# Designing a minibinder against a Streptomyces tail terminator

The target is the tail terminator from an unclassified Streptomyces, or possibly one domain of it.

Target sequence: MTAQVAAAITAESGKPVGLGKMPRSDDGVTPVLPPYHILYSIDSTFDGAPFTDENEDAHLVYQVTSVSGPDPEIPQSGGDQTQTEWLADKARIALLGRNPTTGAWLHNITAPGYQCMSRGIDIEPGAVPDPADGIMSYVQRFRFDLTPTT

Starting binder: SNPDDGELVTPKELRQIVADLRRFAKDPDVNRDQRLLTGPVIKMLRKFAKKGILTHKLYRRTMRMQMHLLRQLQ

Computed backbone of the complex, before any changes:
């Protein structure tokens, strides 16, 4: 599921996604410079069924930290609030966006043995304050509520 | 004097910037992730200069990006 969340974000922003840390190039060692995203798996909670039932709903929270940097391919690039908010908007579209024709989720995201009942914003703290260096990061937390298919 | 934000970084200035970044990367007190960032930063500055877009403003934003990344790695 985490890999599908990351792939959906890259599909919308065109930017790499690091899993729990800054993304690395194909060599696995050399850092990729911003703009990019970092995806964290923050929480996984399971609701207990009645004590005689083993089926549990799952509640997953992901944090997406969007990090800006100089990119001449993006209007108003240079590690400012506009680029950071653009990255965050692309993450929101990737995870919460719907196909305007079908109404289906724009990006299918699945977990084996579960169906996704809902997606939403858990909390959006927003830009990380750093007035000396401008706004370089934007933080969002998305919630996915899943139910067992069986 | 202070360069205008819109003025290009000269080839001489870029050579000095690259030399300083390489010296920084050789400092034994610089941690591994900080060293690893230096190569990509040099490559990006050279790419901007080759495209004729490396202004002093873009150079300063690139350095602020590097400092921001270093703080996140701490």

Every structure and outcome here is a model's prediction about the interface, and none is a laboratory measurement.

## Round 1: D27S + R64N + L73F

With D27S + R64N + L73F, the binder comes out ahead of the starting design in the prediction and becomes the parent. On helix 3, Arg64 rests against the target's Asp133, whereas the shorter Asn64 hydrogen-bonds to that residue's backbone. Leu73 lies against the target's Met22, but the larger Phe73 ring reaches Ile38, Thr65 and Val67. The binder's Arg61 also picks up the target's Gly134, while loop position 27 stays clear of the interface. Either helix 3 replacement could plausibly help, but their effects cannot be separated.

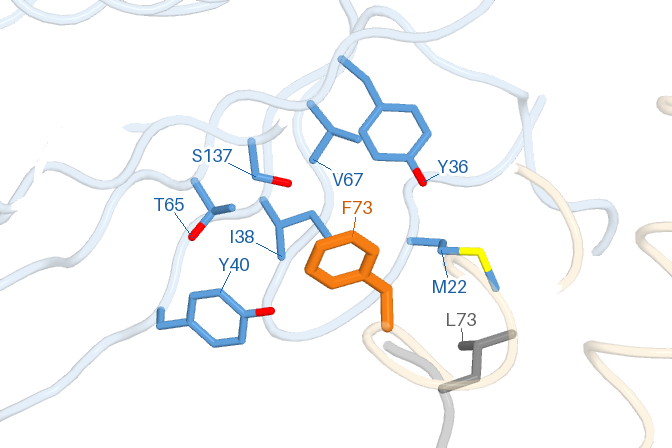
L73F near the target's Met22, Ile38, Thr65 and Val67, with the old side chain in gray, the new one in orange and target residues in blue. The close-ups each come from a single predicted structure, whose polar contacts are dashed; only those that persist from model to model count as bonds in the text.

## Round 2: D33Q

D33Q is predicted to impair binding severely, so the parent stays. Asp33, on the binder's helix 2, forms a salt bridge with the target's Arg24. Glutamine is polar but uncharged, and with it the model cannot place the binder reliably. The charge pair appears to be an important anchor.

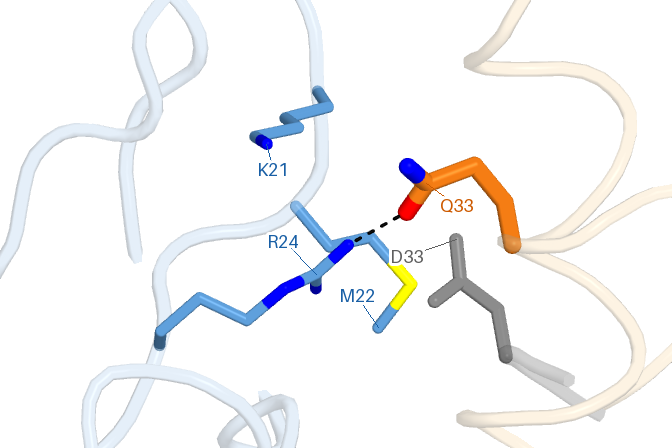
D33Q beside the target's Lys21, Met22 and Arg24.

## Round 3: M65S

Predicted affinity is far lower with M65S, which is discarded. From helix 3, Met65 reaches into a hydrophobic cluster made by the target's Leu33, Pro34, Pro70 and Ile135. The serine variant has no dependable docked position. A short, polar side chain probably leaves a gap that the long, flexible methionine fills.

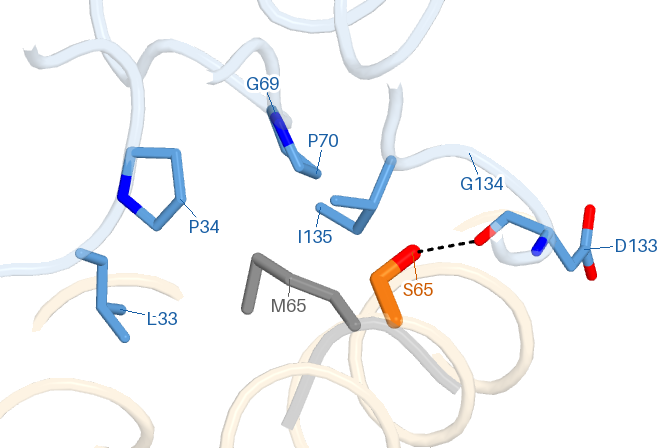
M65S among the target's Leu33, Pro34, Pro70 and Ile135.

## Round 4: R32K

R32K comes out behind the parent in the prediction and is dropped. Arg32, on helix 2, only grazes the target's Val29, and lysine keeps the positive charge but loses that touch. So faint a contact does not readily explain the setback.

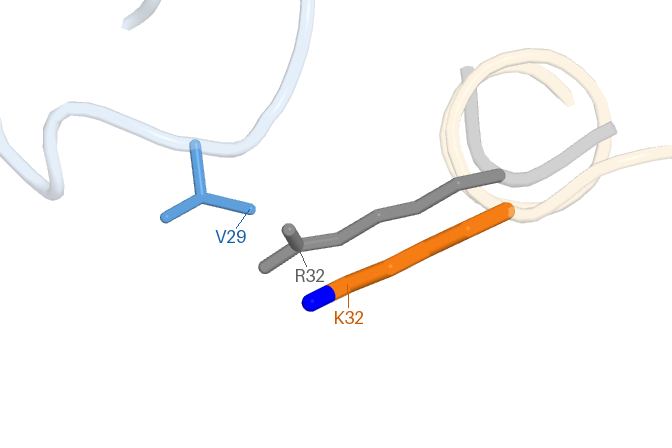
R32K near the target's Val29.

## Round 5: V41A + L69M + Q74N

The combination V41A + L69M + Q74N falls far behind in the prediction, and the parent is kept. In the parent, Leu69 on helix 3 sits against the target's Pro34 and Ile135. Val41 on helix 2 brushes the target's Leu33, and the terminal Gln74 brushes Met22. The variant's placement is too uncertain to read new contacts from it. Reshaping Leu69 disturbs the firmest of these contacts, though shortening the other two side chains may matter as well.

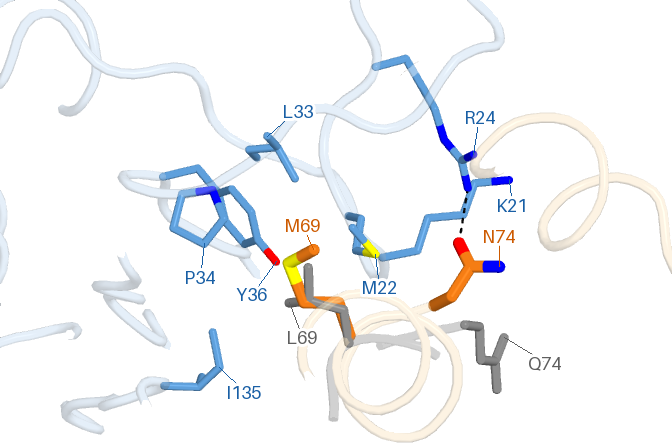
L69M and Q74N near the target's Met22, Pro34 and Ile135.

## Round 6: P40A

P40A is predicted to improve binding greatly, and this variant takes over as the parent. Pro40, within helix 2, contacts the target's Thr30 and Leu33, while alanine keeps only Leu33. Elsewhere, the binder's Ile53 now meets the target's Pro72, and Arg61 gains a hydrogen bond to the backbone of the target's Gln76. Proline lacks the backbone NH that helical hydrogen bonding needs. Alanine restores it and favors a helix, which may let the whole binder seat better.

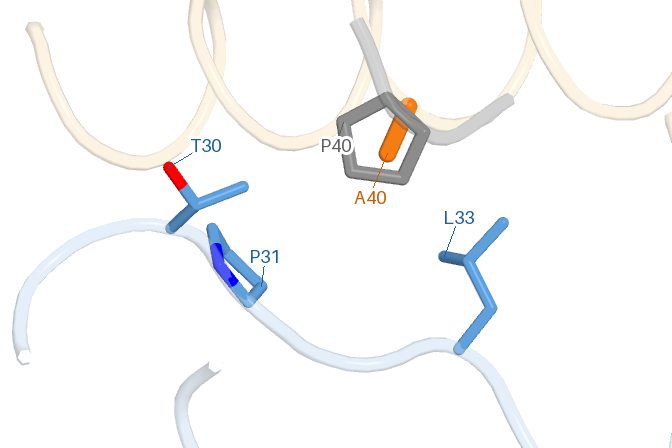
P40A beside the target's Thr30, Pro31 and Leu33.

## Round 7: V41S + F48L + L69A

Predicted affinity is much lower for V41S + F48L + L69A, and none of the three is retained. Each trims a hydrophobic contact: Val41 with the target's Leu33, Phe48 on helix 2 with Pro70, Asp71 and Pro72, and Leu69 with Pro34 and Ile135. The model no longer settles on a binding arrangement. Losing so much nonpolar surface is a likely cause, although no single replacement can be blamed.

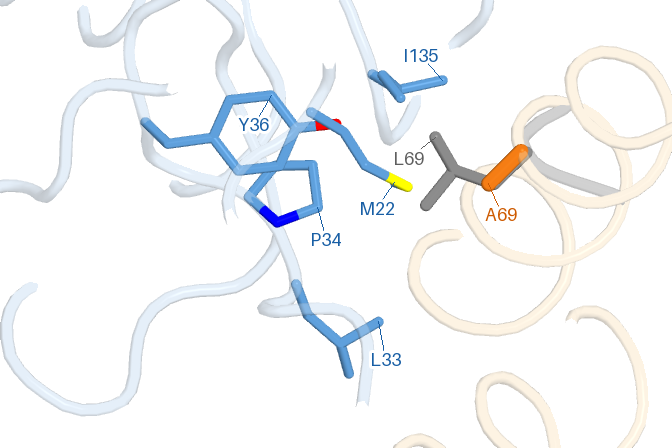
L69A near the target's Pro34 and Ile135, with the variant overlaid on the parent's pose.

## Round 8: K47D

K47D is predicted to impair binding, leaving the parent in place. Lys47, on helix 2, just reaches the target's Pro72, and aspartate does not. The hydrogen bond from the binder's Arg61 to the target's Gln76 also disappears. One possible reason is that a negative charge is unwelcome near a target loop carrying Asp71 and Glu73.

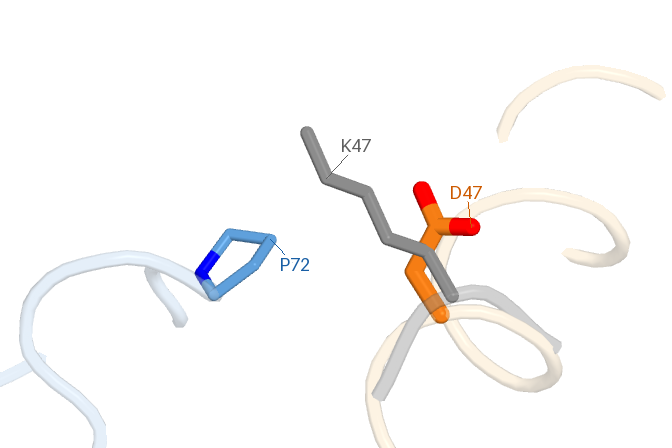
K47D near the target's Pro72.

## Round 9: F48Q + R60Q + F73Y

F48Q + R60Q + F73Y comes out about level in the prediction, so the parent is unchanged. Gln48 only skims the target's Pro70 and Pro72, where Phe48 makes fuller contact. In this parent, Phe73 lies against the target's Met22, Arg24 and Pro31, and tyrosine keeps Met22 and Pro31. Position 60 on helix 3 engages the target in neither form.

The binder's Met44 gains the target's Pro72 and its Gln72 gains Met22, while Arg61 loses its bond to Gln76. These gains and losses may cancel. At least in this combination, position 48 can do without an aromatic ring.

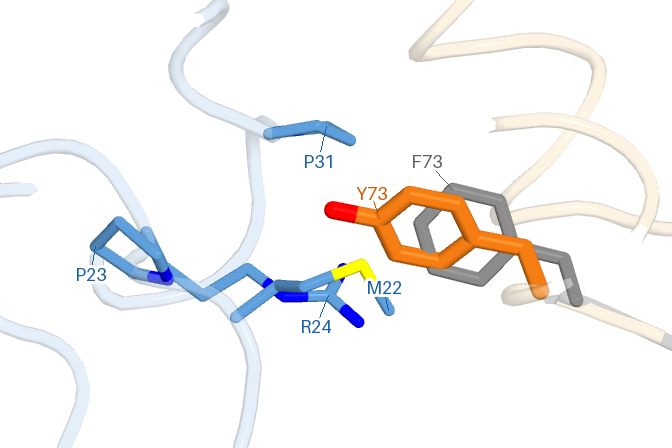
F73Y beside the target's Met22, Arg24 and Pro31.

## Round 10: R61P

With R61P, predicted affinity is lower, and arginine stays. Arg61, on helix 3, hydrogen-bonds to the target's backbone at Gln76 and Gly78, forms a salt bridge with Asp133, and lies along Asp133 and Gly134. Proline retains only a contact with Gly78. It has neither the charge nor the hydrogen-bond donors that suit this acidic patch, and it may also strain the helix.

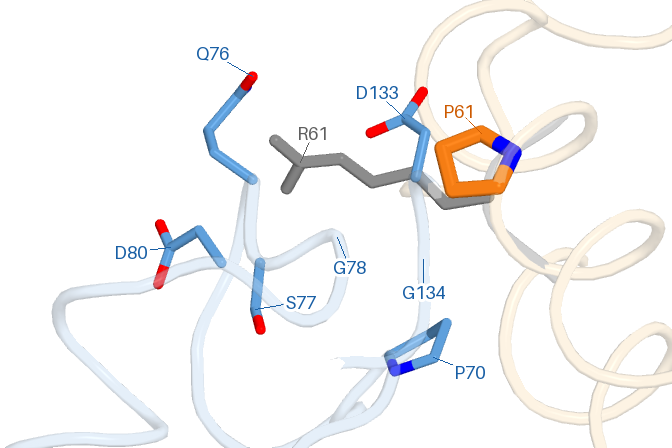
R61P near the target's Gln76, Gly78, Asp133 and Gly134.

## Round 11: L69I

L69I comes out far behind in the prediction and is set aside. Leu69 fits against the target's Pro34 and Ile135, but isoleucine leaves the docking uncertain. The two side chains are equally large and similarly hydrophobic, so shape is the likelier issue: isoleucine branches closer to the backbone. A need for leucine's particular fit would also agree with the methionine and alanine variants, though those carried other replacements.

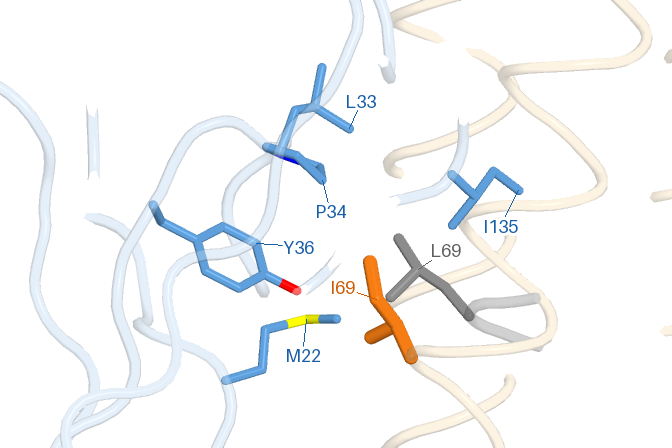
L69I near the target's Leu33, Pro34 and Ile135.

## Round 12: K47Y + I53L + R61M

Together, K47Y + I53L + R61M are predicted to impair binding substantially, and the parent stands. Tyr47 makes fuller contact with the target's Pro72 than lysine does, and the binder's Phe48 gains Pro75. In the binder's loop, Leu53 keeps the target's Pro75 but loses Ile53's contact with Pro72. Met61 still lies along the target's Gly78, Asp133 and Gly134, without arginine's hydrogen bonds or salt bridge. That polar loss echoes R61P and may contribute, but it is not isolated here.

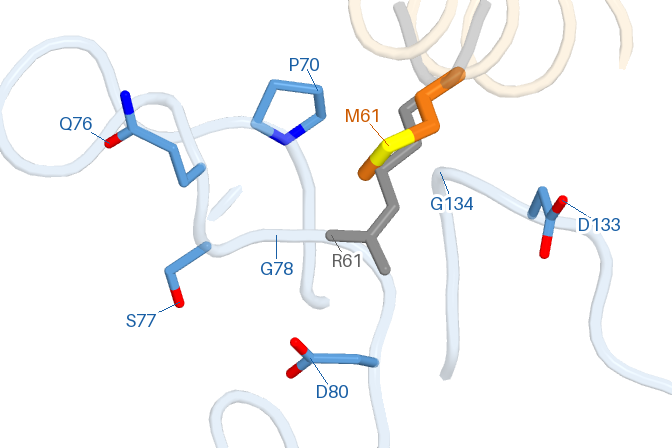
R61M near the target's Gly78, Asp80, Asp133 and Gly134.

## Round 13: M44A

Predicted affinity is higher with M44A, which is carried forward in the new parent. Met44, on helix 2, presses against the target's Leu33, whereas alanine hardly reaches it. Meanwhile, the binder's Arg61 gains a salt bridge with the target's Asp80. Removing bulk may let the binder settle into a position that better serves this charge pair.

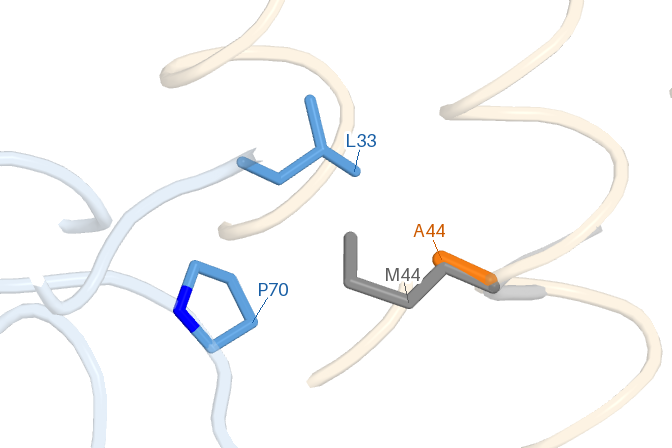
M44A near the target's Leu33 and Pro70.

## Round 14: L8E

The L8E variant comes out behind in the prediction and is not kept. Position 8 lies in a loop near the binder's N-terminus, where neither side chain holds a contact with the target. The binder's Leu69 gains the target's Met22, but Arg61 loses its salt bridge to Asp80. The effect seems indirect, and the contacts do not show how it arises.

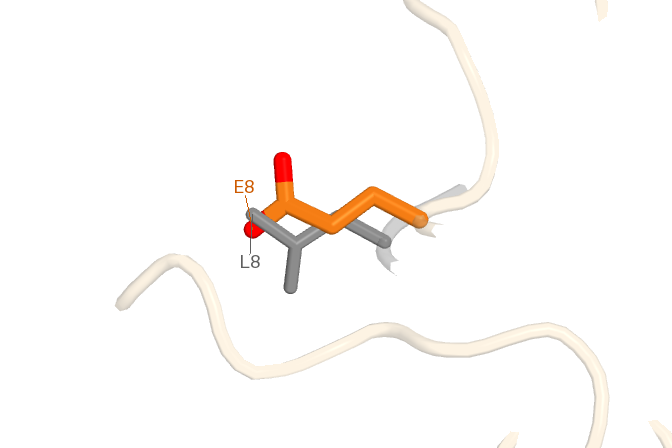
L8E, with no target residue close enough to be drawn.

## Round 15: A40G

A40G is predicted to impair binding sharply, so alanine remains. Ala40's methyl group meets the target's Leu33, and without it the model finds no convincing placement. Glycine both removes that contact and makes a helix more flexible. Taken with P40A, this suggests that the position benefits from a helix-friendly residue with some nonpolar surface.

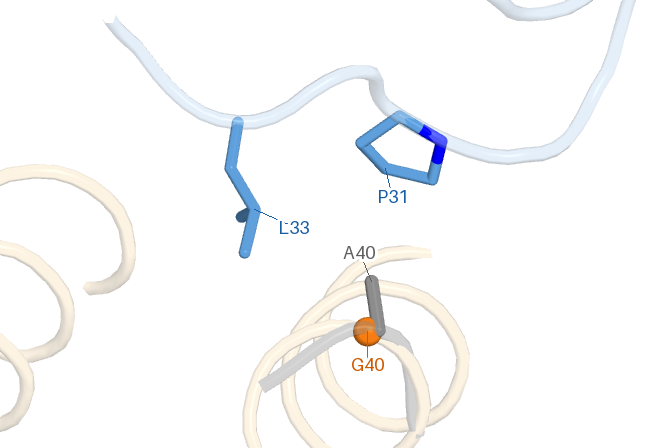
A40G near the target's Pro31 and Leu33, with the variant overlaid on the parent's pose.

## Round 16: L58Y

Predicted affinity is far lower after L58Y, and the parent is retained. Leu58, on helix 3, rests against the target's Pro70. With tyrosine, the binder's position becomes unreliable. The larger, rigid ring and its hydroxyl may be hard to accommodate against this target loop.

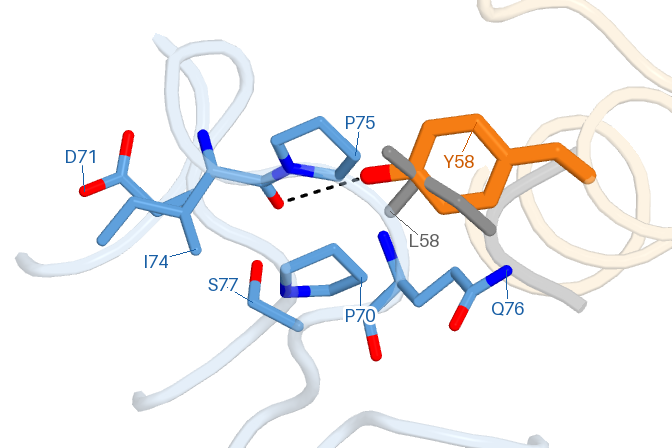
L58Y near the target's Pro70, Asp71, Pro75 and Gln76.

## Round 17: K51H

K51H lands well behind the parent in the prediction, by a large margin, and is discarded. Lys51, on helix 2, lies along the target's Pro72 and forms a salt bridge with Glu73. Histidine maintains neither interaction, and the bridge between the binder's Arg61 and the target's Asp80 goes too. Being shorter and mostly uncharged at neutral pH, histidine is probably a poor partner for the glutamate.

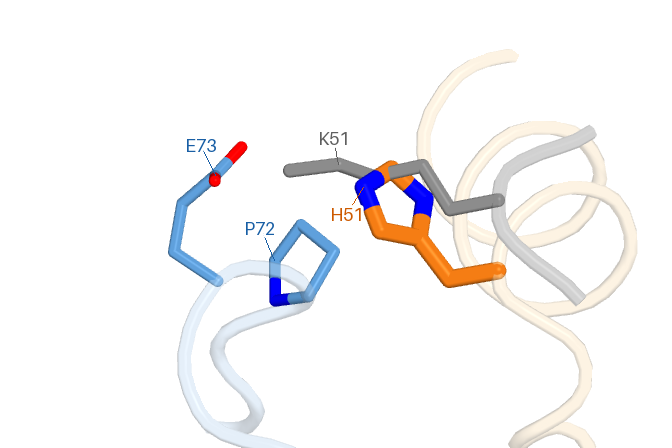
K51H beside the target's Pro72 and Glu73.

## Round 18: A40Y + K47M + H68I

A40Y + K47M + H68I is predicted to impair binding heavily, so the parent holds. In the parent, Ala40 meets the target's Leu33, Lys47 grazes Pro72, and His68 on helix 3 lies against Ile135. The variant yields no trustworthy arrangement to compare with these. Tyrosine could crowd a spot that suits alanine, but the other two replacements may share responsibility.

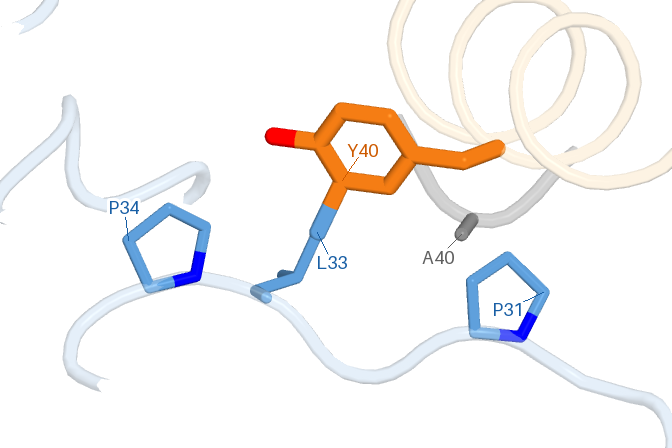
A40Y near the target's Pro31, Leu33 and Pro34.

## The final design

The best design is the parent established in round 13, carrying D27S + P40A + M44A + R64N + L73F. It comes out far ahead of the starting binder in the prediction, and its interface is modelled with confidence.

Final binder: SNPDDGELVTPKELRQIVADLRRFAKSPDVNRDQRLLTGAVIKALRKFAKKGILTHKLYRRTMNMQMHLLRQFQ

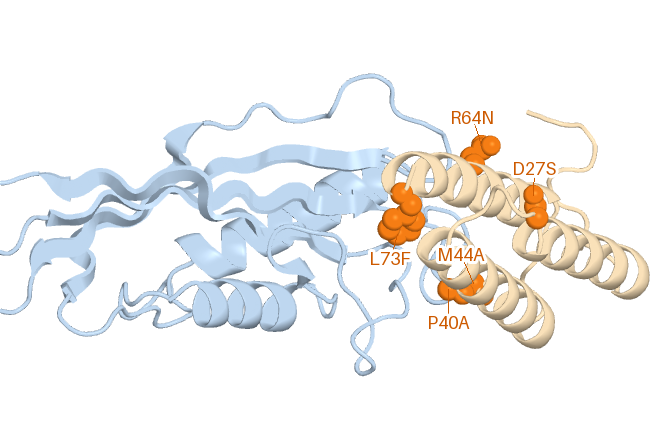
The whole final complex, with the target in pale blue, the binder in pale orange and the side chains that differ from the start as orange spheres.

## What this target wants from a binder

The predictions favor closely fitted hydrophobic side chains against the target's proline-rich loops. On the binder, that means Met65 among the target's Leu33, Pro34, Pro70 and Ile135, Leu69 against Pro34 and Ile135, and Leu58 against Pro70. Facing the target's Leu33, alanine is favored at binder positions 40 and 44.

They also favor complementary charges: the binder's Asp33 with the target's Arg24, Lys51 with Glu73, and Arg61 with Asp80 and Asp133, where it also bonds to the Gly78 backbone. Asn64 at the target's Asp133 backbone and Phe73 at Met22 and Pro31 belong to a favorable combination, though neither is tested alone. The binder's Leu36, Leu37, Val41, Phe48, Ile53 and His68 supply further contacts whose individual value is unsettled.

The predictions argue against removing the charges at binder positions 33, 51 and 61, or making position 47 acidic. They also disfavor proline or glycine at 40, a small polar residue at 65, a bulky ring at 58, and even the modest change from leucine to isoleucine at 69.